Q: The target is the phosphonate C-P lyase system protein PhnG from Eubacteriales.

Target sequence: MERKKYSKILAAASCSQVKELAELVTASHNVKSLRPPQKTLTMIQMKDPIASTRFYLGEALCSECMVEMDGVRGFSVMMGDDFEKVTAAAVIDAAFRGNIPLAKELEVQICKLEVEQKNARAGFNGEVLKSRVNFNTMGGS

Starting nanobody, numbered sequentially along the chain: DVQLQASGGGSVQAGGSLRLSCVASQNIFSRYVAGWYRQVPGSQRERVALIRKRITVYAGSVEGRFTISRDNAKNSIYLQMNNLKPEDSAVYYCRANRYGDYWGQGTQVTVSS

A model of the two together, with the target as the first chain:
Amino acid sequence: MERKKYSKILAAASCSQVKELAELVTASHNVKSLRPPQKTLTMIQMKDPIASTRFYLGEALCSECMVEMDGVRGFSVMMGDDFEKVTAAAVIDAAFRGNIPLAKELEVQICKLEVEQKNARAGFNGEVLKSRVNFNTMGGS
Amino acid sequence: DVQLQASGGGSVQAGGSLRLSCVASQNIFSRYVAGWYRQVPGSQRERVALIRKRITVYAGSVEGRFTISRDNAKNSIYLQMNNLKPEDSAVYYCRANRYGDYWGQGTQVTVSS
């Protein structure tokens, strides 16, 4: 699984979900903190589709963490200030980078998270549509 | 010191079922990653199933046939093994690992053709 994909899924998951996955890894692997979780400001850039240049829209508060596991570095950056979540995500990143034996099972669990996130988004959109329809109907009554 | 006691192994015909149990001397399964591993002579132990809180993971070879569960009140984990195959024959070990690393003594499972 590509880093871009699982990083997006983990960022959208709850802290407890990410921590529980990371615990499967840390149970069998020693993890060392290289850069403890810390706040950072990340510049938001946009690419001009015509000129193919980049420009800034602003800054976003992020958290970042770097760990080392069996000589392999793991890194995570996420919007917000959830230090426990970004640390857990860095552990999971190290697990994928190091291709540990558990990596296939982690991928299955992350895919389940993605499905849950997709279903929750579909359910939310459905509730918004129902509320708008009901509001209009109730207003007509 | 934490002790794990595995039981429930035995001989069964292919297609049969067995339920393995592992009892801990202390309440550790709520705080540890618990699981079952198996080993045939001359091979390394292979991971069969893990449980942590609400997450269960399985080896691909046992997915859909085996179920790991935990009963914190009894300080126990279980492995329900259905539709057993001869290649499932092994010594099965329970493990609890996170802050320490504890193994049960193993229980033999033999599946005949």
């Amino acid at each position: 699984m590509e880093r871009k994909k699982y990083s997006k899924i983990l960022a959208a998951a709850s802290c407890s979900q990410v921590k529980e996955l990371a615990e499967l890894v840390t149970a069998s692997h020693n993890v060392k903190s290289l850069r403890p979780p810390q706040k950072t400001l990340t510049m938001i850039q946009m690419k001009d589709p015509i000129a193919s240049t980049r420009f800034y829209l602003g800054e976003a508060l992020c958290s970042e963490c770097m760990v080392e596991m069996d000589g392999v570095r793991g890194f995570s950056v996420m919007m917000g200030d959830d230090f426990e979540k970004v640390t857990a995500a860095a552990v999971i990143d190290a697990a994928f980078r190091g291709n540990i034996p558990l990596a296939k099972e982690l991928e299955v669990q992350i895919c389940k998270l993605e499905v849950e996130q997709k279903n929750a988004r579909a359910g939310f959109n459905g509730e918004v549509l129902k509320s708008r329809v009901n509001f209009n109907t109730m207003g007509g009554s | 010191d934490v002790q794990l006691q595995a039981s429930g192994g035995g001989s069964v015909q292919a297609g049969g079922s067995l339920r393995l149990s592992c009892v801990a001397s202390q309440n550790i399964f709520s705080r540890y990653v618990a699981g079952w591993y198996r080993q045939v002579p001359g091979s390394q132990r292979e991971r069969v199933a893990l449980i942590r809180k609400r997450i269960t993971v399985y080896a691909g070879s046992v997915e859909g046939r085996f179920t790991i569960s935990r009963d914190n009140a009894k300080n126990s984990i279980y492995l329900q093994m259905n539709n057993l195959k001869p290649e499932d024959s092994a010594v099965y070990y329970c493990r609890a690992n996170r802050y320490g690393d504890y193994w049960g003594q193993g229980t033999q499972v033999t599946v005949s053709s």

A: All structures and binding outcomes here are computer predictions, judged by how a model rates the interface, and none is measured.

Q: What comes of replacing I with Y at position 55 and V with I at position 57, both in the binder's CDR2?

A: The pair is expected to enhance affinity. I55 rests against the target's helical residues E20, L21 and Q109. Y55 keeps these, reaches Q17 and L24, and hydrogen bonds to the Q17 backbone. I57 adds target L24 to the contacts valine makes with E105 and Q109. Nearby, binder R52 gains L24, K53 forms a salt bridge with E20, and R54 meets Q17. The larger side chains probably cover this partly hydrophobic surface more fully, though their shares cannot be separated. This candidate becomes the incumbent.

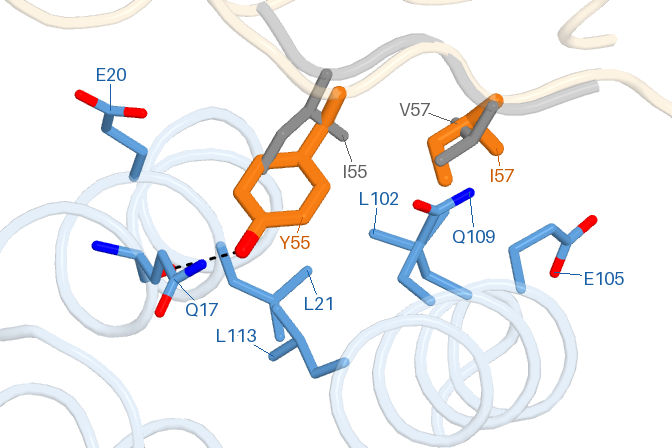
I to Y at 55 and V to I at 57 near target Q17, E20, L21, E105 and Q109, with old side chains gray, new ones orange and target residues blue. Dashes in these pictures mark polar contacts in a single prediction; the description keeps to bonds found in a majority of the models.

Q: How about L to F at position 50 with T to N at position 56, also in CDR2?

A: This candidate scores far below the incumbent. Binder L50 lies against target L24, and the T56 backbone hydrogen bonds to target Q109. The variant has no reliable docked position, so its contacts are unknown. A rigid ring may fit poorly beside L24, or losing threonine's branched side chain may alter the backbone. Neither replacement is kept.

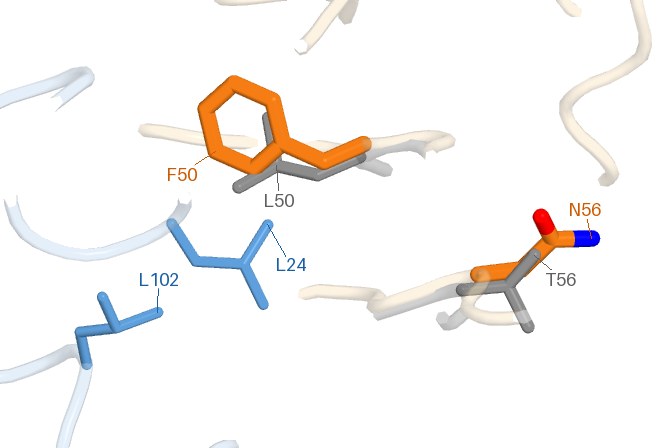
L to F at 50 and T to N at 56, with target L24 and L102.

Q: And K to G at position 53 in CDR2, with G to N at position 100 in CDR3?

A: The calculation favors this pair. Glycine gives up lysine's packing and salt bridge with target E20, and binder R52 picks up both. Binder V33 gains contact with E23, while R54 lets go of target S16, Q17 and E20. Position 100 has no consistent contact before or after. One reading is that CDR2 settles better with R52 as the partner for E20, but the contacts give no clear explanation. Both replacements enter the incumbent.

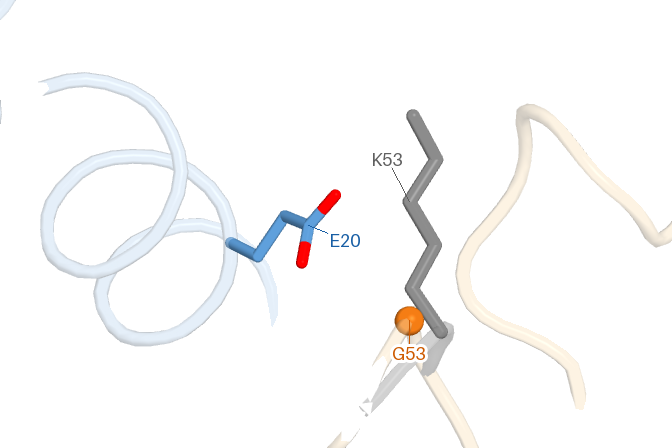
K to G at 53, beside target E20.

Q: What happens with Y to H at position 55 and Y to L at position 58 in CDR2?

A: A large reduction in affinity is expected. H55 keeps the hydrogen bond to the target's Q17 backbone and still touches E20 and L21, but loses tyrosine's packing against Q17, L24 and Q109. Position 58 only grazes target E105 either way. The smaller, more polar ring is the likelier cause, suggesting that the hydrogen bond alone is not enough. The incumbent stays.

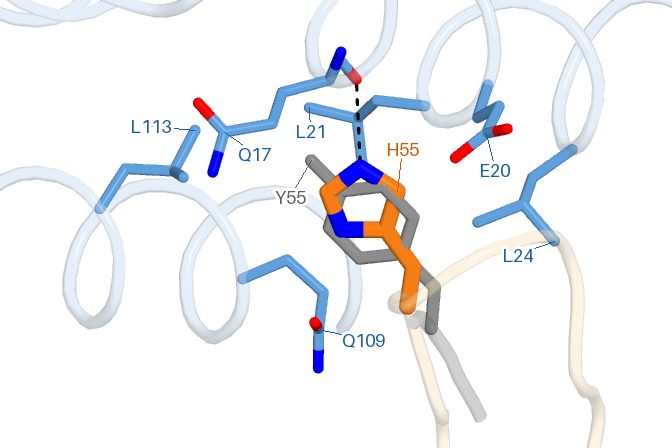
Y to H at 55, among target Q17, E20, L21, L24, Q109 and L113.

Q: How does CDR3 take N to G at position 97 and Y to H at position 99?

A: The result is superior by the score. N97 packs against target A27, which glycine hardly touches. H99 brushes T26 and A27, where tyrosine has no lasting contact. The notable gain is at binder N100, which now packs on A27 and hydrogen bonds to S28. Binder R95 loses a hydrogen bond to the A27 backbone, and R98 loses its salt bridge with E23 but also escapes the like charge of K19. Glycine's small size and flexibility may let the loop bring N100 against the target helix. This is the new incumbent.

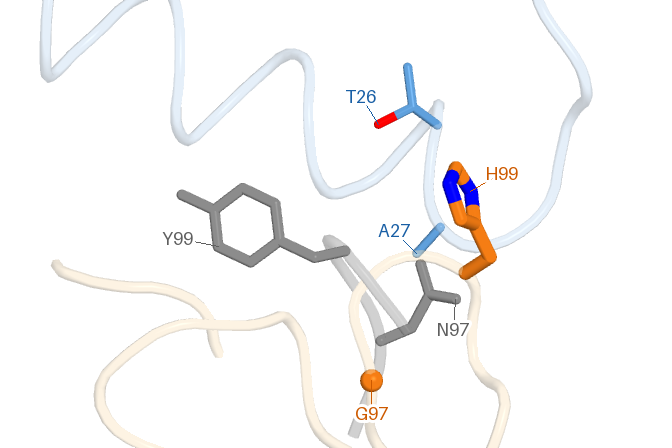
N to G at 97 and Y to H at 99, near target T26 and A27.

Q: What about Y to R at position 55 and N back to G at position 100?

A: These are strongly disfavored by the calculation. R55 forms a salt bridge with target E20 and touches L21, but lacks tyrosine's wider coverage and its bond to Q17. G100 loses the hydrogen bonds to target A27 and S28. Binder R52 also loses its E20 salt bridge and L24 contact, and R54 its salt bridge with E116. The new charge pair seems to displace an existing one while two anchors weaken, so both replacements are dropped.

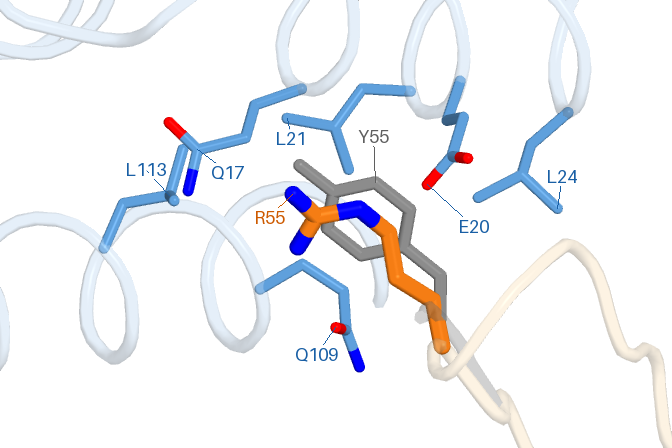
Y to R at 55, with target Q17, E20, L21, L24, Q109 and L113.

Q: Suppose R becomes M at position 52 in CDR2, and N becomes Y at position 100?

A: That is predicted to be very harmful. In the incumbent, R52 pairs with target E20 and E23 and packs against E20 and L24, while N100 holds A27 and S28. No dependable pose emerges for the variant. Methionine has no charge to offer the glutamates, and tyrosine may be too bulky for asparagine's place, so either could be responsible. The incumbent is unchanged.

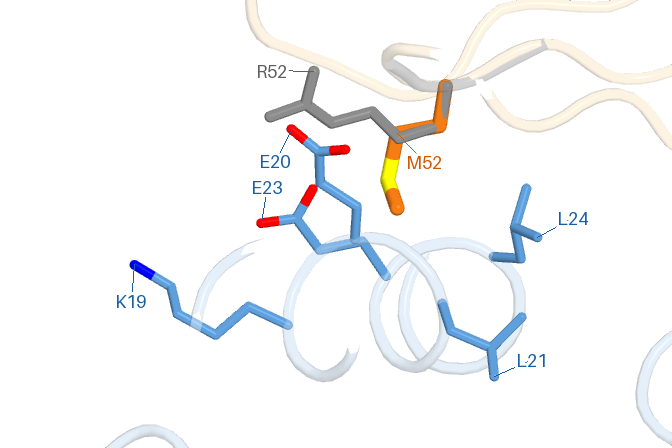
R to M at 52, laid onto the earlier design's pose, near target E20, E23 and L24.

Q: And R to L at position 52 with Y back to I at position 55?

A: This pair falls far below the incumbent in score, again without a convincing placement on the target. Leucine cannot form arginine's salt bridges, and isoleucine lacks the hydroxyl and reach of tyrosine. The starting design docks with I55, which casts suspicion on position 52 or on the combination. Neither carries forward.

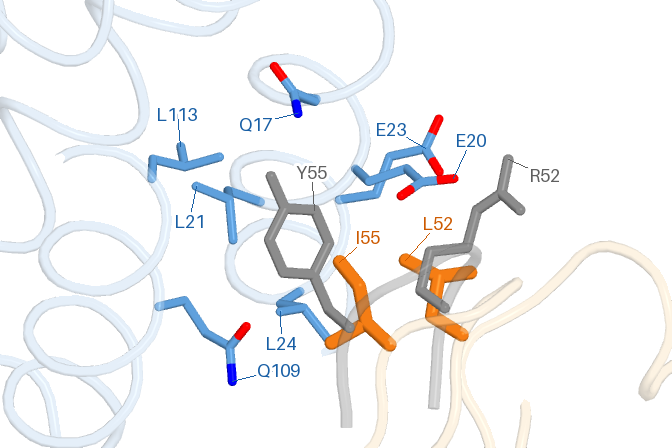
R to L at 52 and Y to I at 55, near target Q17, E20, L21, E23, L24 and Q109.

Q: What of Y to W at position 55 and Y to D at position 58?

A: Together they are predicted to be harmless, scoring about level with the incumbent. W55 preserves the hydrogen bond to the target's Q17 backbone and the packing on Q17, E20, L21 and Q109, trading L24 for L113. D58, like tyrosine, scarcely meets target E105. Binder L50, R52 and R54 add contacts with L102, E23 and Q17, respectively. Another large aromatic ring that can donate a hydrogen bond apparently does tyrosine's job. With no clear gain, the incumbent remains.

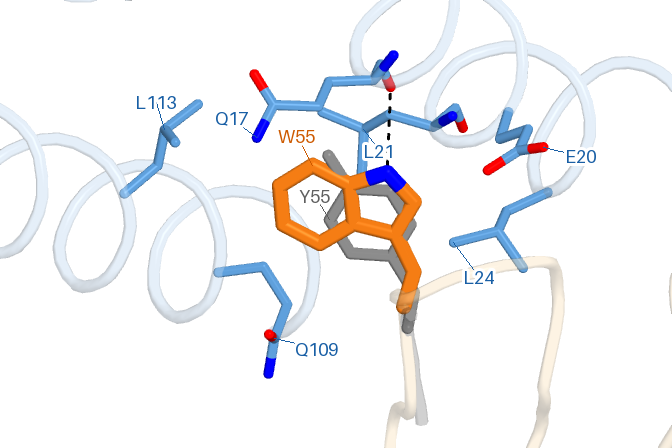
Y to W at 55, among target Q17, E20, L21, L24, Q109 and L113.

Q: How do Y to R at position 55 and T to D at position 56 fare?

A: They are markedly inferior by the score, and the model cannot place the binder with confidence. Arginine removes the ring spanning target Q17, L21 and Q109. Aspartate brings negative charge toward an acidic surface and may disturb the backbone bond to Q109. These reasons are only inferred, and the pair is set aside.

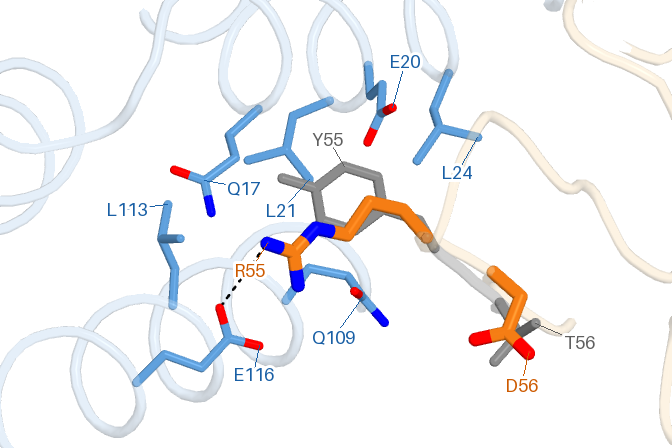
Y to R at 55 and T to D at 56, near target Q17, E20, L21, Q109 and E116.

Q: What follows from Y to S at position 55 and N to Y at position 100?

A: The pair is expected to reduce affinity sharply. Serine has a hydroxyl but is short, so it loses the bond to target Q17 and only skims L21, L24 and Q109. Y100 still packs on target A27, without asparagine's hydrogen bonds to A27 and S28. Binder I57 gains L102, seemingly little compensation for two weakened sites. The incumbent holds.

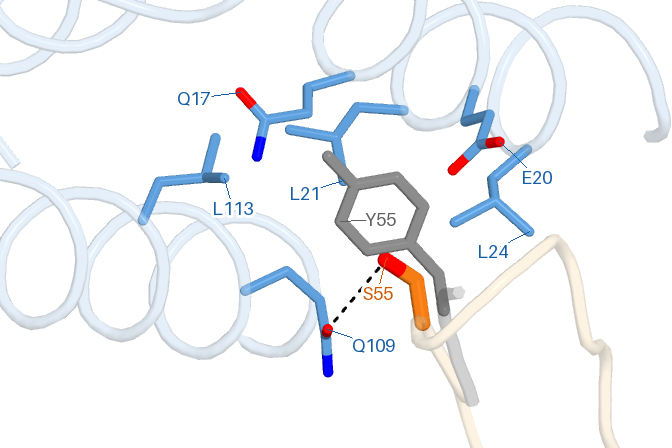
Y to S at 55, with target Q17, E20, L21, L24, Q109 and L113.

Q: And R to L at position 52 with G back to K at position 53?

A: The calculation heavily disfavors them. L52 touches target E23 and L24, but both salt bridges are gone, and K53 lies against E20 without forming one. Binder V33 loses E23 and L24, and L50 also loses L24. A positive charge next door does not appear to substitute for R52, so neither replacement stays.

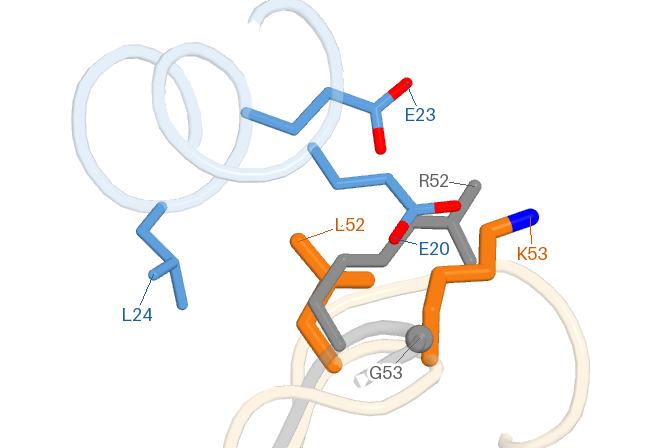
R to L at 52 and G to K at 53, beside target E20, E23 and L24.

Q: What about V to A at position 33 in CDR1, with R to I at position 52?

A: This candidate scores far lower and yields no trustworthy pose. Binder V33 covers target E23, L24 and A27, a patch alanine would probably fill less well. Isoleucine leaves E20 and E23 without their arginine partner. The loss matches the other uncharged replacements at 52, so alanine's own cost is uncertain. The incumbent is retained.

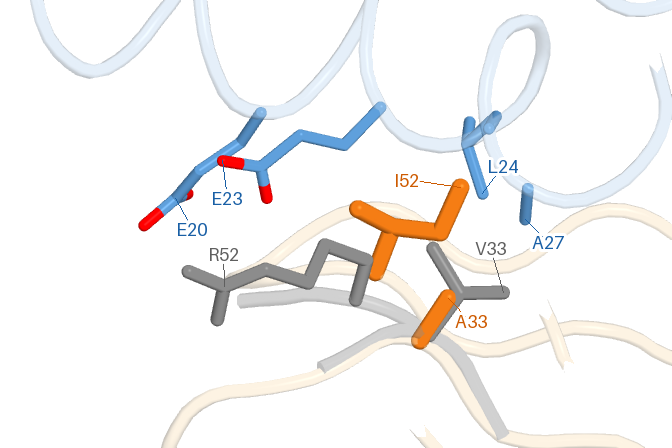
V to A at 33 and R to I at 52, laid onto the earlier design's pose, with target E20, E23, L24 and A27.

Q: How about L to W at position 50 and G to R at position 53?

A: They are predicted to be harmful, though less severely. W50 keeps target L24 and adds A27, R53 gains packing and a salt bridge with E20, and binder I57 reaches L102. However, binder R52 loses L24, and N100 loses its hydrogen bond to S28. The added bulk may nudge established contacts out of place. Both replacements are discarded.

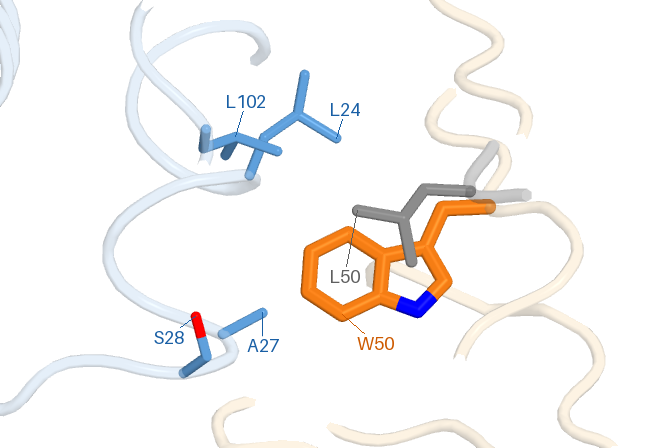
L to W at 50, near target L24, A27, S28 and L102.

Q: What happens with R to W at position 54 in CDR2 and N to V at position 100?

A: Predicted affinity drops steeply. W54 exchanges a salt bridge with target E116 for packing on Q17 and L113. V100 makes no steady contact, giving up asparagine's hold on target A27 and S28. Binder R95 regains its bond to the A27 backbone and R98 its salt bridge with E23, hinting that CDR3 slips back toward its earlier arrangement. Either replacement could contribute, and the incumbent stands.

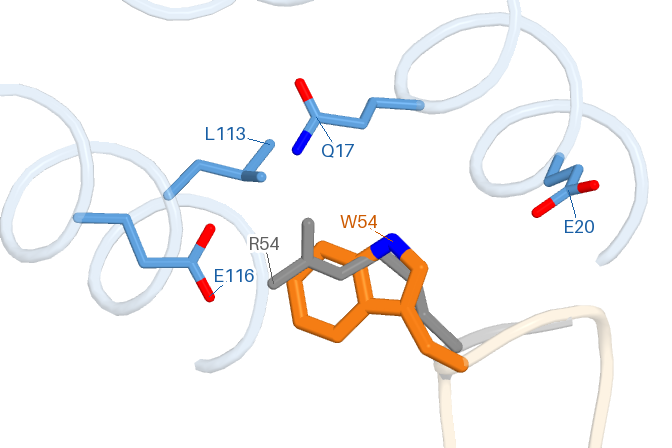
R to W at 54, with target Q17, E20, L113 and E116.

Q: Which design is best overall?

A: The fifth candidate, which scores far above the start and has a confidently predicted interface. It carries G53, Y55, I57, G97, H99 and N100.

Its sequence: DVQLQASGGGSVQAGGSLRLSCVASQNIFSRYVAGWYRQVPGSQRERVALIRGRYTIYAGSVEGRFTISRDNAKNSIYLQMNNLKPEDSAVYYCRAGRHNDYWGQGTQVTVSS

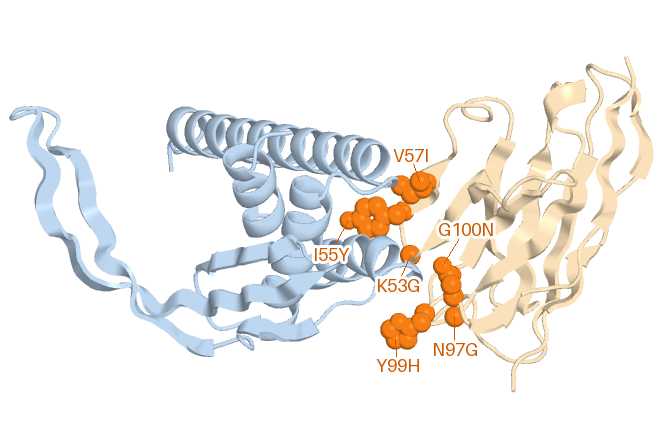
The final complex, with the target pale blue, the binder pale orange and side chains that differ from the start as orange spheres.

Q: What does this target want from a binder?

A: The predictions favor hydrophobic coverage of its helices, edged by positive charges, with CDR2 doing most of the work. Binder position 55 suits a large aromatic hydrogen bond donor, tyrosine or tryptophan, reaching target Q17, L21 and Q109. Binder V33, L50 and I57 supply aliphatic packing around target L24, and the T56 backbone bonds to Q109. Arginine at 52 pairs with target E20 and E23, while R54 and framework R47 meet E116 and E105. In CDR3, asparagine at 100, accompanied by G97 and H99, hydrogen bonds to target A27 and S28.

Since every candidate changes two positions, single-residue lessons remain inferences. The calculations argue most consistently against uncharged residues at 52, small or charged ones at 55, and giving up N100 once it is engaged. More tentatively, they favor keeping glycine at 53 and threonine at 56, and avoiding aromatic bulk at 50.